# Fitting a minibinder to an NADH:flavin oxidoreductase

This site on the NADH:flavin oxidoreductase/NADH oxidase from Bacillota mixes hydrophobic side chains with carboxylates and exposed backbone. A binder has to cover the greasy surface while giving the polar groups partners to replace the water they lose. The structures and binding effects described here are model predictions, and experiments might show otherwise.

Target sequence: MFEGKAELGKNVVVVGGGDVGVEVAMYIGEIGTLTADELRFMMIYKTEPYEKLQQLLNHGVHNVAIVEMGKKFAPDINPGSRWSIIARTKQLGTKMLKETKVLEITKEGVVVENAEGVQTLPADTVVIAAGAKPNNDMYEQLVGKVKQVDCIGDAVKVARIPDAVESAYKLAASI

Starting minibinder, 66 residues: SEKLKEALQYFKKFMKRYEDRLKELKKNSKNGSSFLRIFVEDLRYRMVRFKYAFKKVLKKELRESQ

Here is the predicted structure of the unmutated complex.
């Protein structure tokens, strides 16, 4: 049994804001939020005040940031779905940085640059979203520089995982 | 109490759904895919939180019966 090897840290930085990257960032941001089943139970039996329920609906257990070099997040996603995914990602408090380049990954975080200058995003976990055209040189430069580098692209890309992952997530959330 | 009976029915029903989903996810993650394990971890967390919410209902009923 593999315990702890896939555990995400508190601060997660997703590199790559294509459709895969934004969906992954949204899924990670959803970890620990209230499901519909939990909300119904807690409201009916008044186990928590309304303000706390509202907070739990929109706040998971991770701090997520996503970095995209281009001008738009998820430009190739279905237009109807794109709007709602980006809206939910923002609602979860995910830091979305467009027109931002990754300069370096250090033990303290991901160093990025945009028009406002250089900053370091805290990161315990760095997720490389291997979208339509992953940069192999960037991936190889990043491996081994942080506590945990996970390449989601292979798993999502190979299995056409968006359908399987989305189905499992929706069932867990809807129960 | 009738409230406690009703809450127990809701709790049992939803925990059963979560347990069934957990079994299916564990079956499908035979190779230990890190992505599927994230969903297993999230589902386990939600099950624990739901148990805690039910415990709050139980404590409230005990206070009101005193």
């Amino acid at each position: 049994m593999f315990e702890g090897k896939a555990e995400l840290g508190k601060n997660v930085v997703v590199v790559g804001g294509g459709d895969v990257g934004v969906e992954v960032a949204m899924y990670i941001g959803e970890i620990g939020t209230l499901t519909a089943d939990e909300l119904r139970f807690m409201m009916i039996y008044k186990t928590e005040p309304y303000e706390k329920l509202q907070q739990l609906l929109n706040h998971g257990v991770h701090n997520v940031a996503i970095v995209e070099m281009g001008k738009k997040f998820a430009p190739d996603i279905n237009p109807g779905s794109r709007w709602s995914i980006i809206a939910r990602t923002k609602q979860l408090g995910t830091k979305m940085l467009k027109e931002t380049k990754v300069l370096e990954i250090t033990k303290e975080g991901v160093v990025v640059e945009n028009a406002e200058g250089v900053q370091t995003l805290p990161a315990d976990t760095v997720v490389i979203a291997a979208g339509a055209k992953p940069n192999n040189d960037m991936y190889e430069q990043l491996v081994g520089k942080v506590k945990q580098v996970d390449c989601i692209g292979d798993a999502v890309k190979v299995a056409r995982i968006p359908d399987a992952v989305e189905s499992a997530y929706k069932l867990a959330a809807s129960i | 109490s009738e409230k406690l009976k009703e809450a127990l029915q809701y709790f049992k029903k939803f925990m059963k759904r979560y347990e069934d989903r957990l079994k299916e996810l564990k079956k499908n993650s035979k190779n230990g895919s890190s992505f599927l394990r994230i969903f297993v971890e999230d589902l386990r967390y939600r099950m624990v939180r739901f148990k805690y919410a039910f415990k709050k209902v139980l404590k409230k009923e005990l206070r009101e019966s005193q």

At the outset, binder helix 1 lies along target D37, F41 and Y45, while helix 2 runs from target I152 and V165, past the loop around G32, to E48. Every mutation is in the binder, and each mutant is made from and compared with the reference, the best design so far.

## Mutant 1

Changing Y to F at position 10 and R to W at position 49 gives a poorer predicted binder. In the reference, Y10 rests on target F41, and R49 hydrogen-bonds to the backbone of target G32 and T33 while pairing with E38. Tryptophan is unlikely to reproduce that network, but the mutant cannot be placed reliably, so the cause is uncertain.

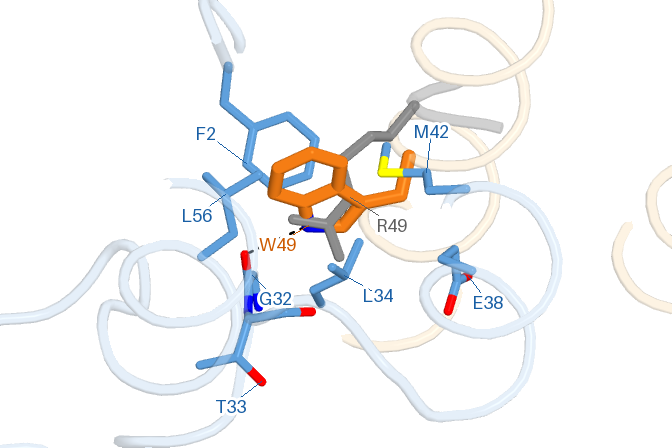
R to W at position 49, with the old side chain gray, the new one orange, and target residues including G32, T33 and E38 blue. Throughout, dashed lines are the polar contacts of just the one model drawn; the text follows the consensus of the predictions, so the two can differ.

## Mutant 2

With A to E at position 7 and R to V at position 46, the design is a far poorer predicted binder. Binder A7 fits against target F41 and Y45, and R46 engages target E38 and the backbone of E30 and T33. No dependable pose emerges, but glutamate may crowd the aromatic rings, and valine cannot supply arginine's hydrogen bonds.

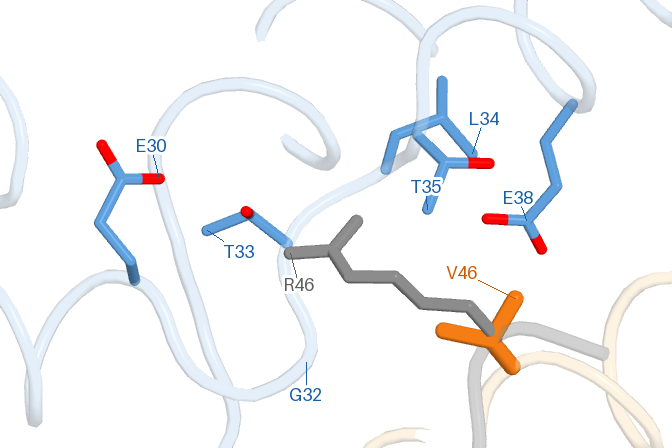
R to V at position 46, beside target E30, T33 and E38.

## Mutant 3

R to N at position 21 with F to Y at position 39 leaves predicted binding about the same. Position 21 trades target L171 for a glancing touch on I175, and the ring at 39 moves from target V165 and Y169 to A168. The original contacts seem replaceable, and the reference stays.

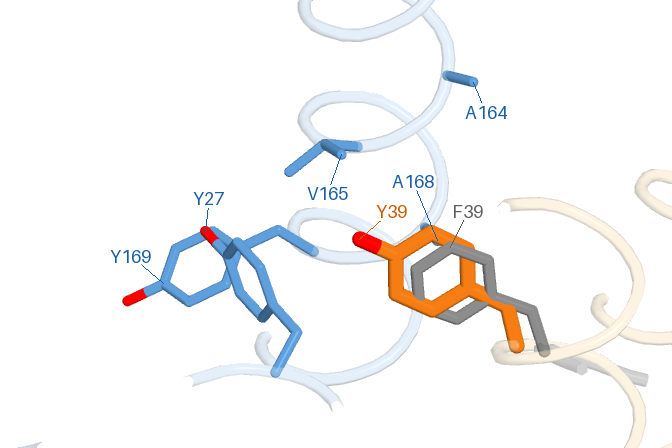
F to Y at position 39, near target V165, A168 and Y169.

## Mutant 4

A poorer predicted binder results from F to L at position 39 and K to R at position 56. In the reference, F39 covers target V165 and Y169, and K56 pairs with target E48. Arginine keeps the charge while leucine gives up the ring, but without a trustworthy pose neither can be blamed.

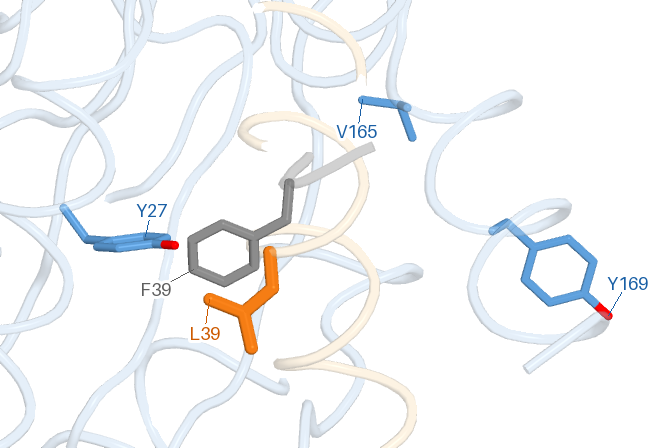
F to L at position 39, with target Y27, V165 and Y169.

## Mutant 5

F to Y at position 35 and K to E at position 60 make a far better predicted binder, which becomes the reference. Where F35 meets target I152 and V165, Y35 lies among target V24, Y27, I152 and I161. Binder K60 only grazes the target, and E60 has no lasting contact.

The binder also shifts: its Y18 gains a hydrogen bond to target E38, and its I38 moves from target L8 and I31 to Y27. Tyrosine plausibly favors this seating, though the charge reversal may contribute.

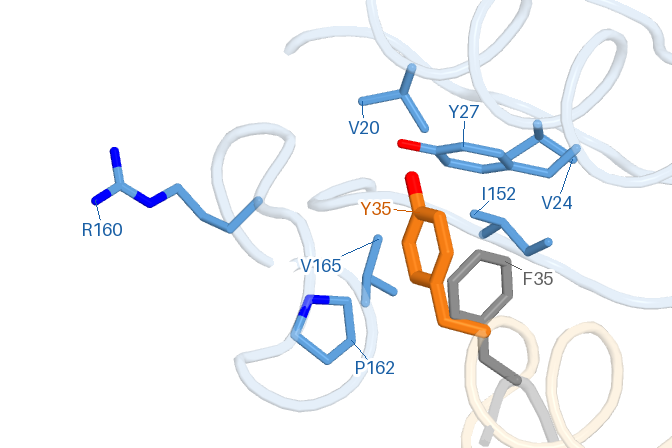
F to Y at position 35, among target V24, Y27, I152 and V165.

## Mutant 6

Combining L to M at position 25 with F to H at position 50 yields a far poorer predicted binder. Binder L25 has no steady partner, whereas F50 lies against target E38 and F41. The mutant's placement is uncertain, but polar histidine may be a poor cover for that surface.

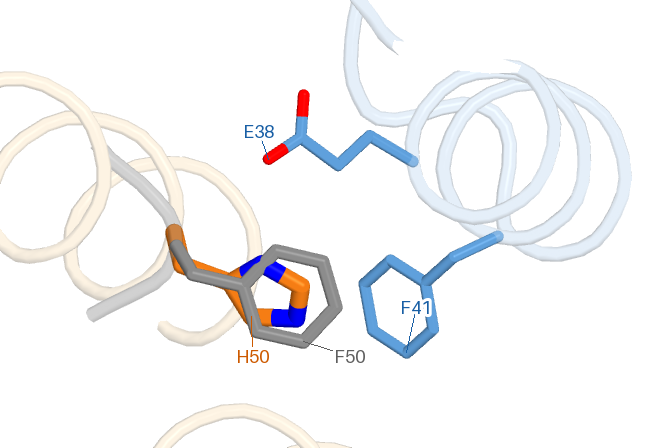
F to H at position 50, near target E38 and F41, with the mutant laid onto the earlier design's pose.

## Mutant 7

Predicted binding is essentially unchanged by Y to V at position 45 and V to S at position 48, so neither is kept. Binder Y45 touches target G32 and V61, valine finds I31 instead, and position 48 stays unengaged. Binder E6 also gains a hydrogen bond to target Y45. A smaller hydrophobe appears adequate at binder position 45.

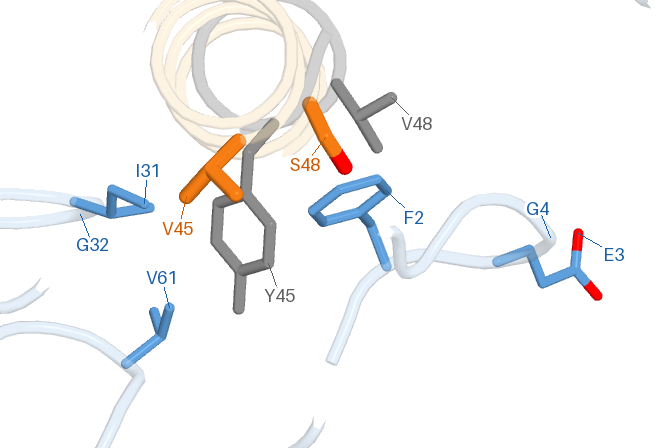
Y to V at position 45 and V to S at position 48, with target F2, I31, G32 and V61.

## Mutant 8

S to I at position 34 together with F to M at position 50 produces a far better predicted binder, and both are carried forward. The partners stay the same: target I152 for position 34, and target E38 and F41 for position 50. Isoleucine offers more nonpolar surface than serine, and flexible methionine may let helix 1 settle, since binder Y10 gains a hydrogen bond to target D37 and binder F14 reaches target F41. Either mutation, or both, could be responsible.

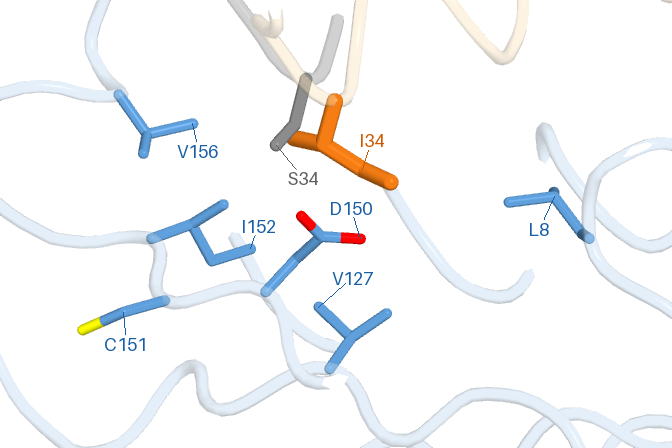
S to I at position 34, near target L8, V127 and I152.

## Mutant 9

The mutant with F to R at position 39 and R to Q at position 46 is a poorer predicted binder. The pose shifts, and position 39 lets go of target Y27 and V165. Binder Q46 still touches target E38 but lacks arginine's salt bridge to it and its hydrogen bond to the T33 backbone. Losses at either position could matter.

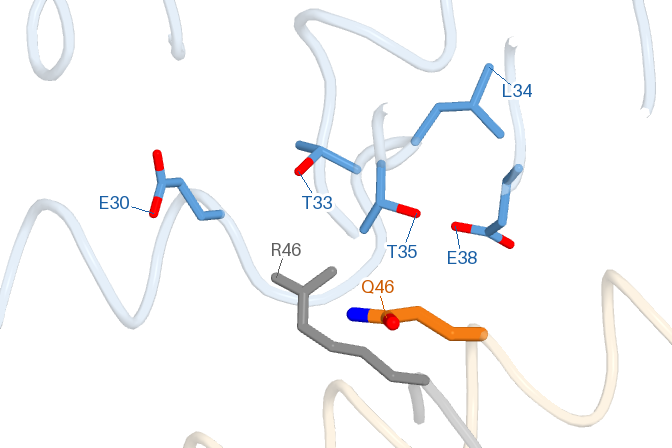
R to Q at position 46, beside target T33, T35 and E38.

## Mutant 10

I to N at position 34 and E to D at position 41 give a far poorer predicted binder. Both positions disengage, 34 from target I152 and 41 from target I31 and its hydrogen-bond partner H62. Asparagine is probably too polar for its patch, and aspartate may be too short to reach.

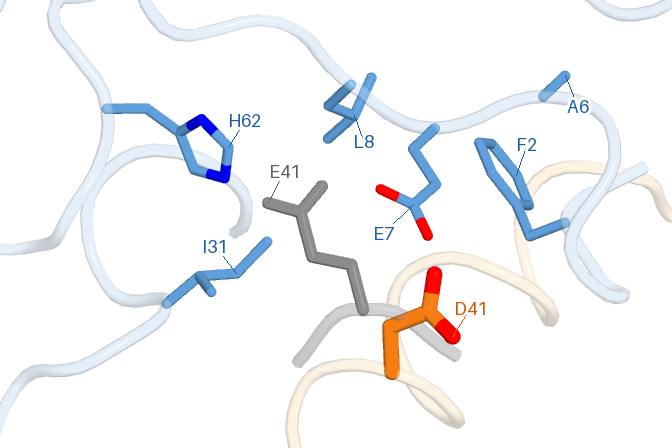
E to D at position 41, with target E7, I31 and H62.

## Mutant 11

Pairing F to R at position 39 with V to R at position 40 gives a comparable predicted binder, and the reference stands. Position 39 again loses target Y27 and V165, but the previously idle position 40 forms a salt bridge with target E7. Either this compensates, or the ring matters little and mutant 9 suffers mainly from losing R46.

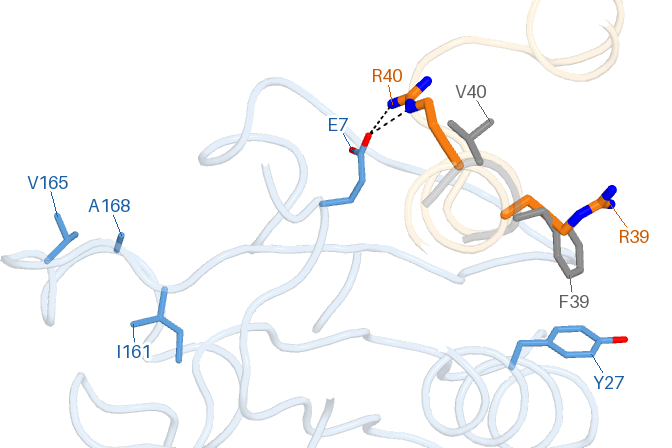
F to R at position 39 and V to R at position 40, with target E7, Y27 and V165.

## Mutant 12

E to W at position 24 and R to A at position 37 make little difference to predicted binding and are not retained. Position 24 stays out of contact. As the pose shifts, position 37 exchanges a hydrogen bond to target Q148 and a salt bridge to D150 for contact with F2. Those polar links may be worth little more than the water they replace.

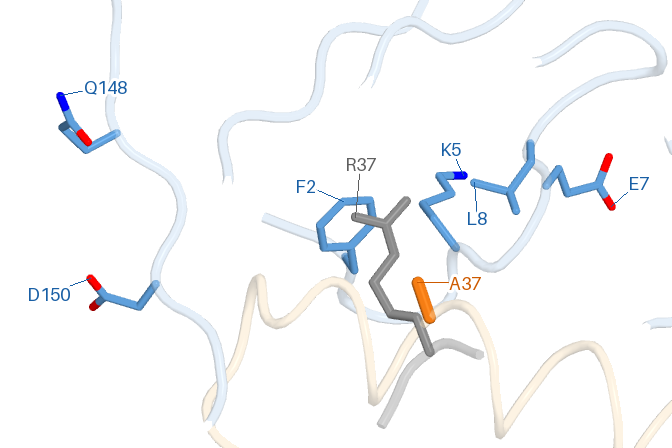
R to A at position 37, near target F2, Q148 and D150.

## Mutant 13

A far poorer predicted binder comes from F to S at position 14 and R to Q at position 44. Binder F14 spans target D37, E38 and F41, and R44 pairs with target E7. Neither replacement holds a contact, so the cost probably reflects lost packing, lost charge pairing, or both.

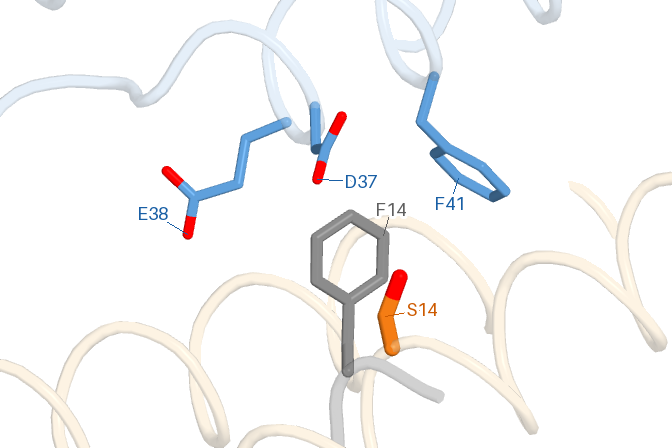
F to S at position 14, with target D37, E38 and F41.

## Mutant 14

Mutating F to L at both positions 39 and 54 makes a poorer predicted binder. Binder L39 loses target Y27 and V165, while position 54 gives up only a faint touch on target F41. Binder Y10 also loses its hydrogen bond to target D37. Because mutant 11 tolerates losing the ring at 39, such indirect changes may be part of the explanation.

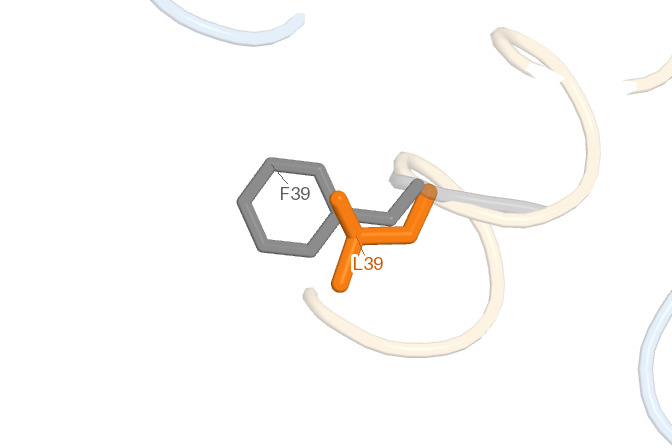
F to L at position 39, with the old binder laid onto the new pose and no target residue close enough to draw.

## Mutant 15

With Y to F at position 35 and Y to D at position 45, the design becomes a far poorer predicted binder. The pose shifts, and the ring at 35 leaves target V24, Y27, I161 and V165 for L8, I28, I152 and V158. As in mutant 5, the hydroxyl seems to influence seating. However, aspartate at 45 also abandons the hydrophobic target residues F2, I31 and V61, which could be just as costly.

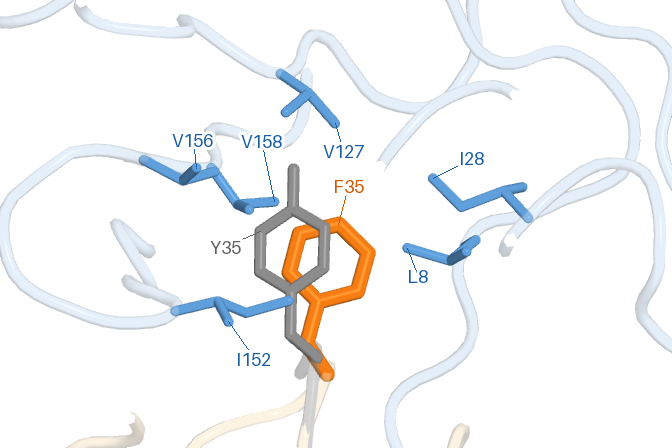
Y to F at position 35, near target L8, I28, I152 and V158, with the old binder laid onto the new pose.

## Mutant 16

D to Y at position 42 plus R to Q at position 46 yields a poorer predicted binder. In a shifted pose, Y42 lies against target E30, I31 and A172, whereas aspartate only skims the surface. Binder Q46 again forfeits the salt bridge to target E38 and the bond to the T33 backbone, and the added packing apparently does not repay that loss.

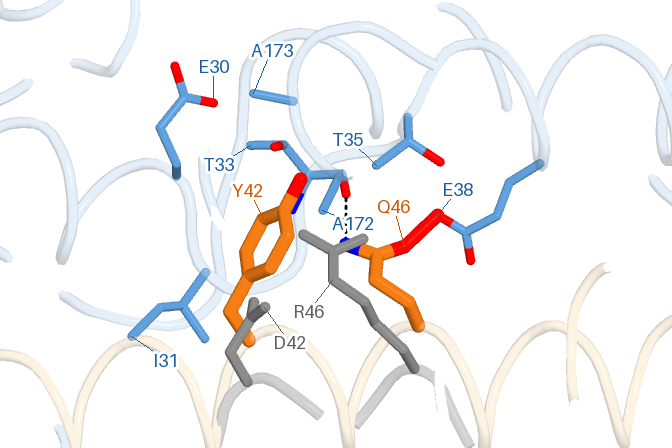
D to Y at position 42 and R to Q at position 46, with target E30, I31, T33, E38 and A172.

## What this target wants

The best design is mutant 8, a far better predicted binder than the start, with a confidently modelled interface. It carries I34, Y35, M50 and E60.

Final sequence: SEKLKEALQYFKKFMKRYEDRLKELKKNSKNGSIYLRIFVEDLRYRMVRMKYAFKKVLKEELRESQ

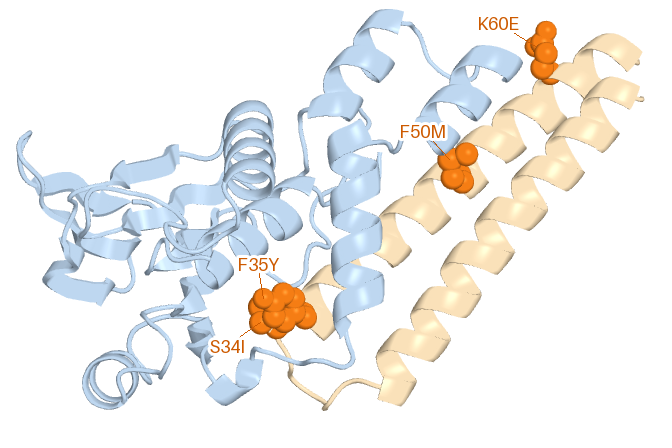
The final complex, with the target pale blue, the binder pale orange, and side chains that differ from the start as orange spheres.

Because the mutations come in pairs, preferences at single positions are inferences. The predictions favor a hydrophobic start to helix 2, with isoleucine at 34 against target I152 and tyrosine at 35 among target V24, Y27, I161 and V165. Around target E38 and F41, they favor an aromatic ring at binder position 14 and methionine at 50, with a small residue at 7 beside target Y45.

Between these patches, they favor long polar side chains: arginines at 46 and 49 for the target backbone at G32 and T33 and the charge of E38, glutamate at 41 for target H62, and arginine at 44 for target E7. Binder position 45 accepts tyrosine or valine, and 37 and 39 allow some substitution, although both mutants with leucine at 39 fare worse.

The predictions argue against replacing R46 or R49, shortening binder E41, or putting small polar or charged side chains at binder positions 14, 34, 45 and 50.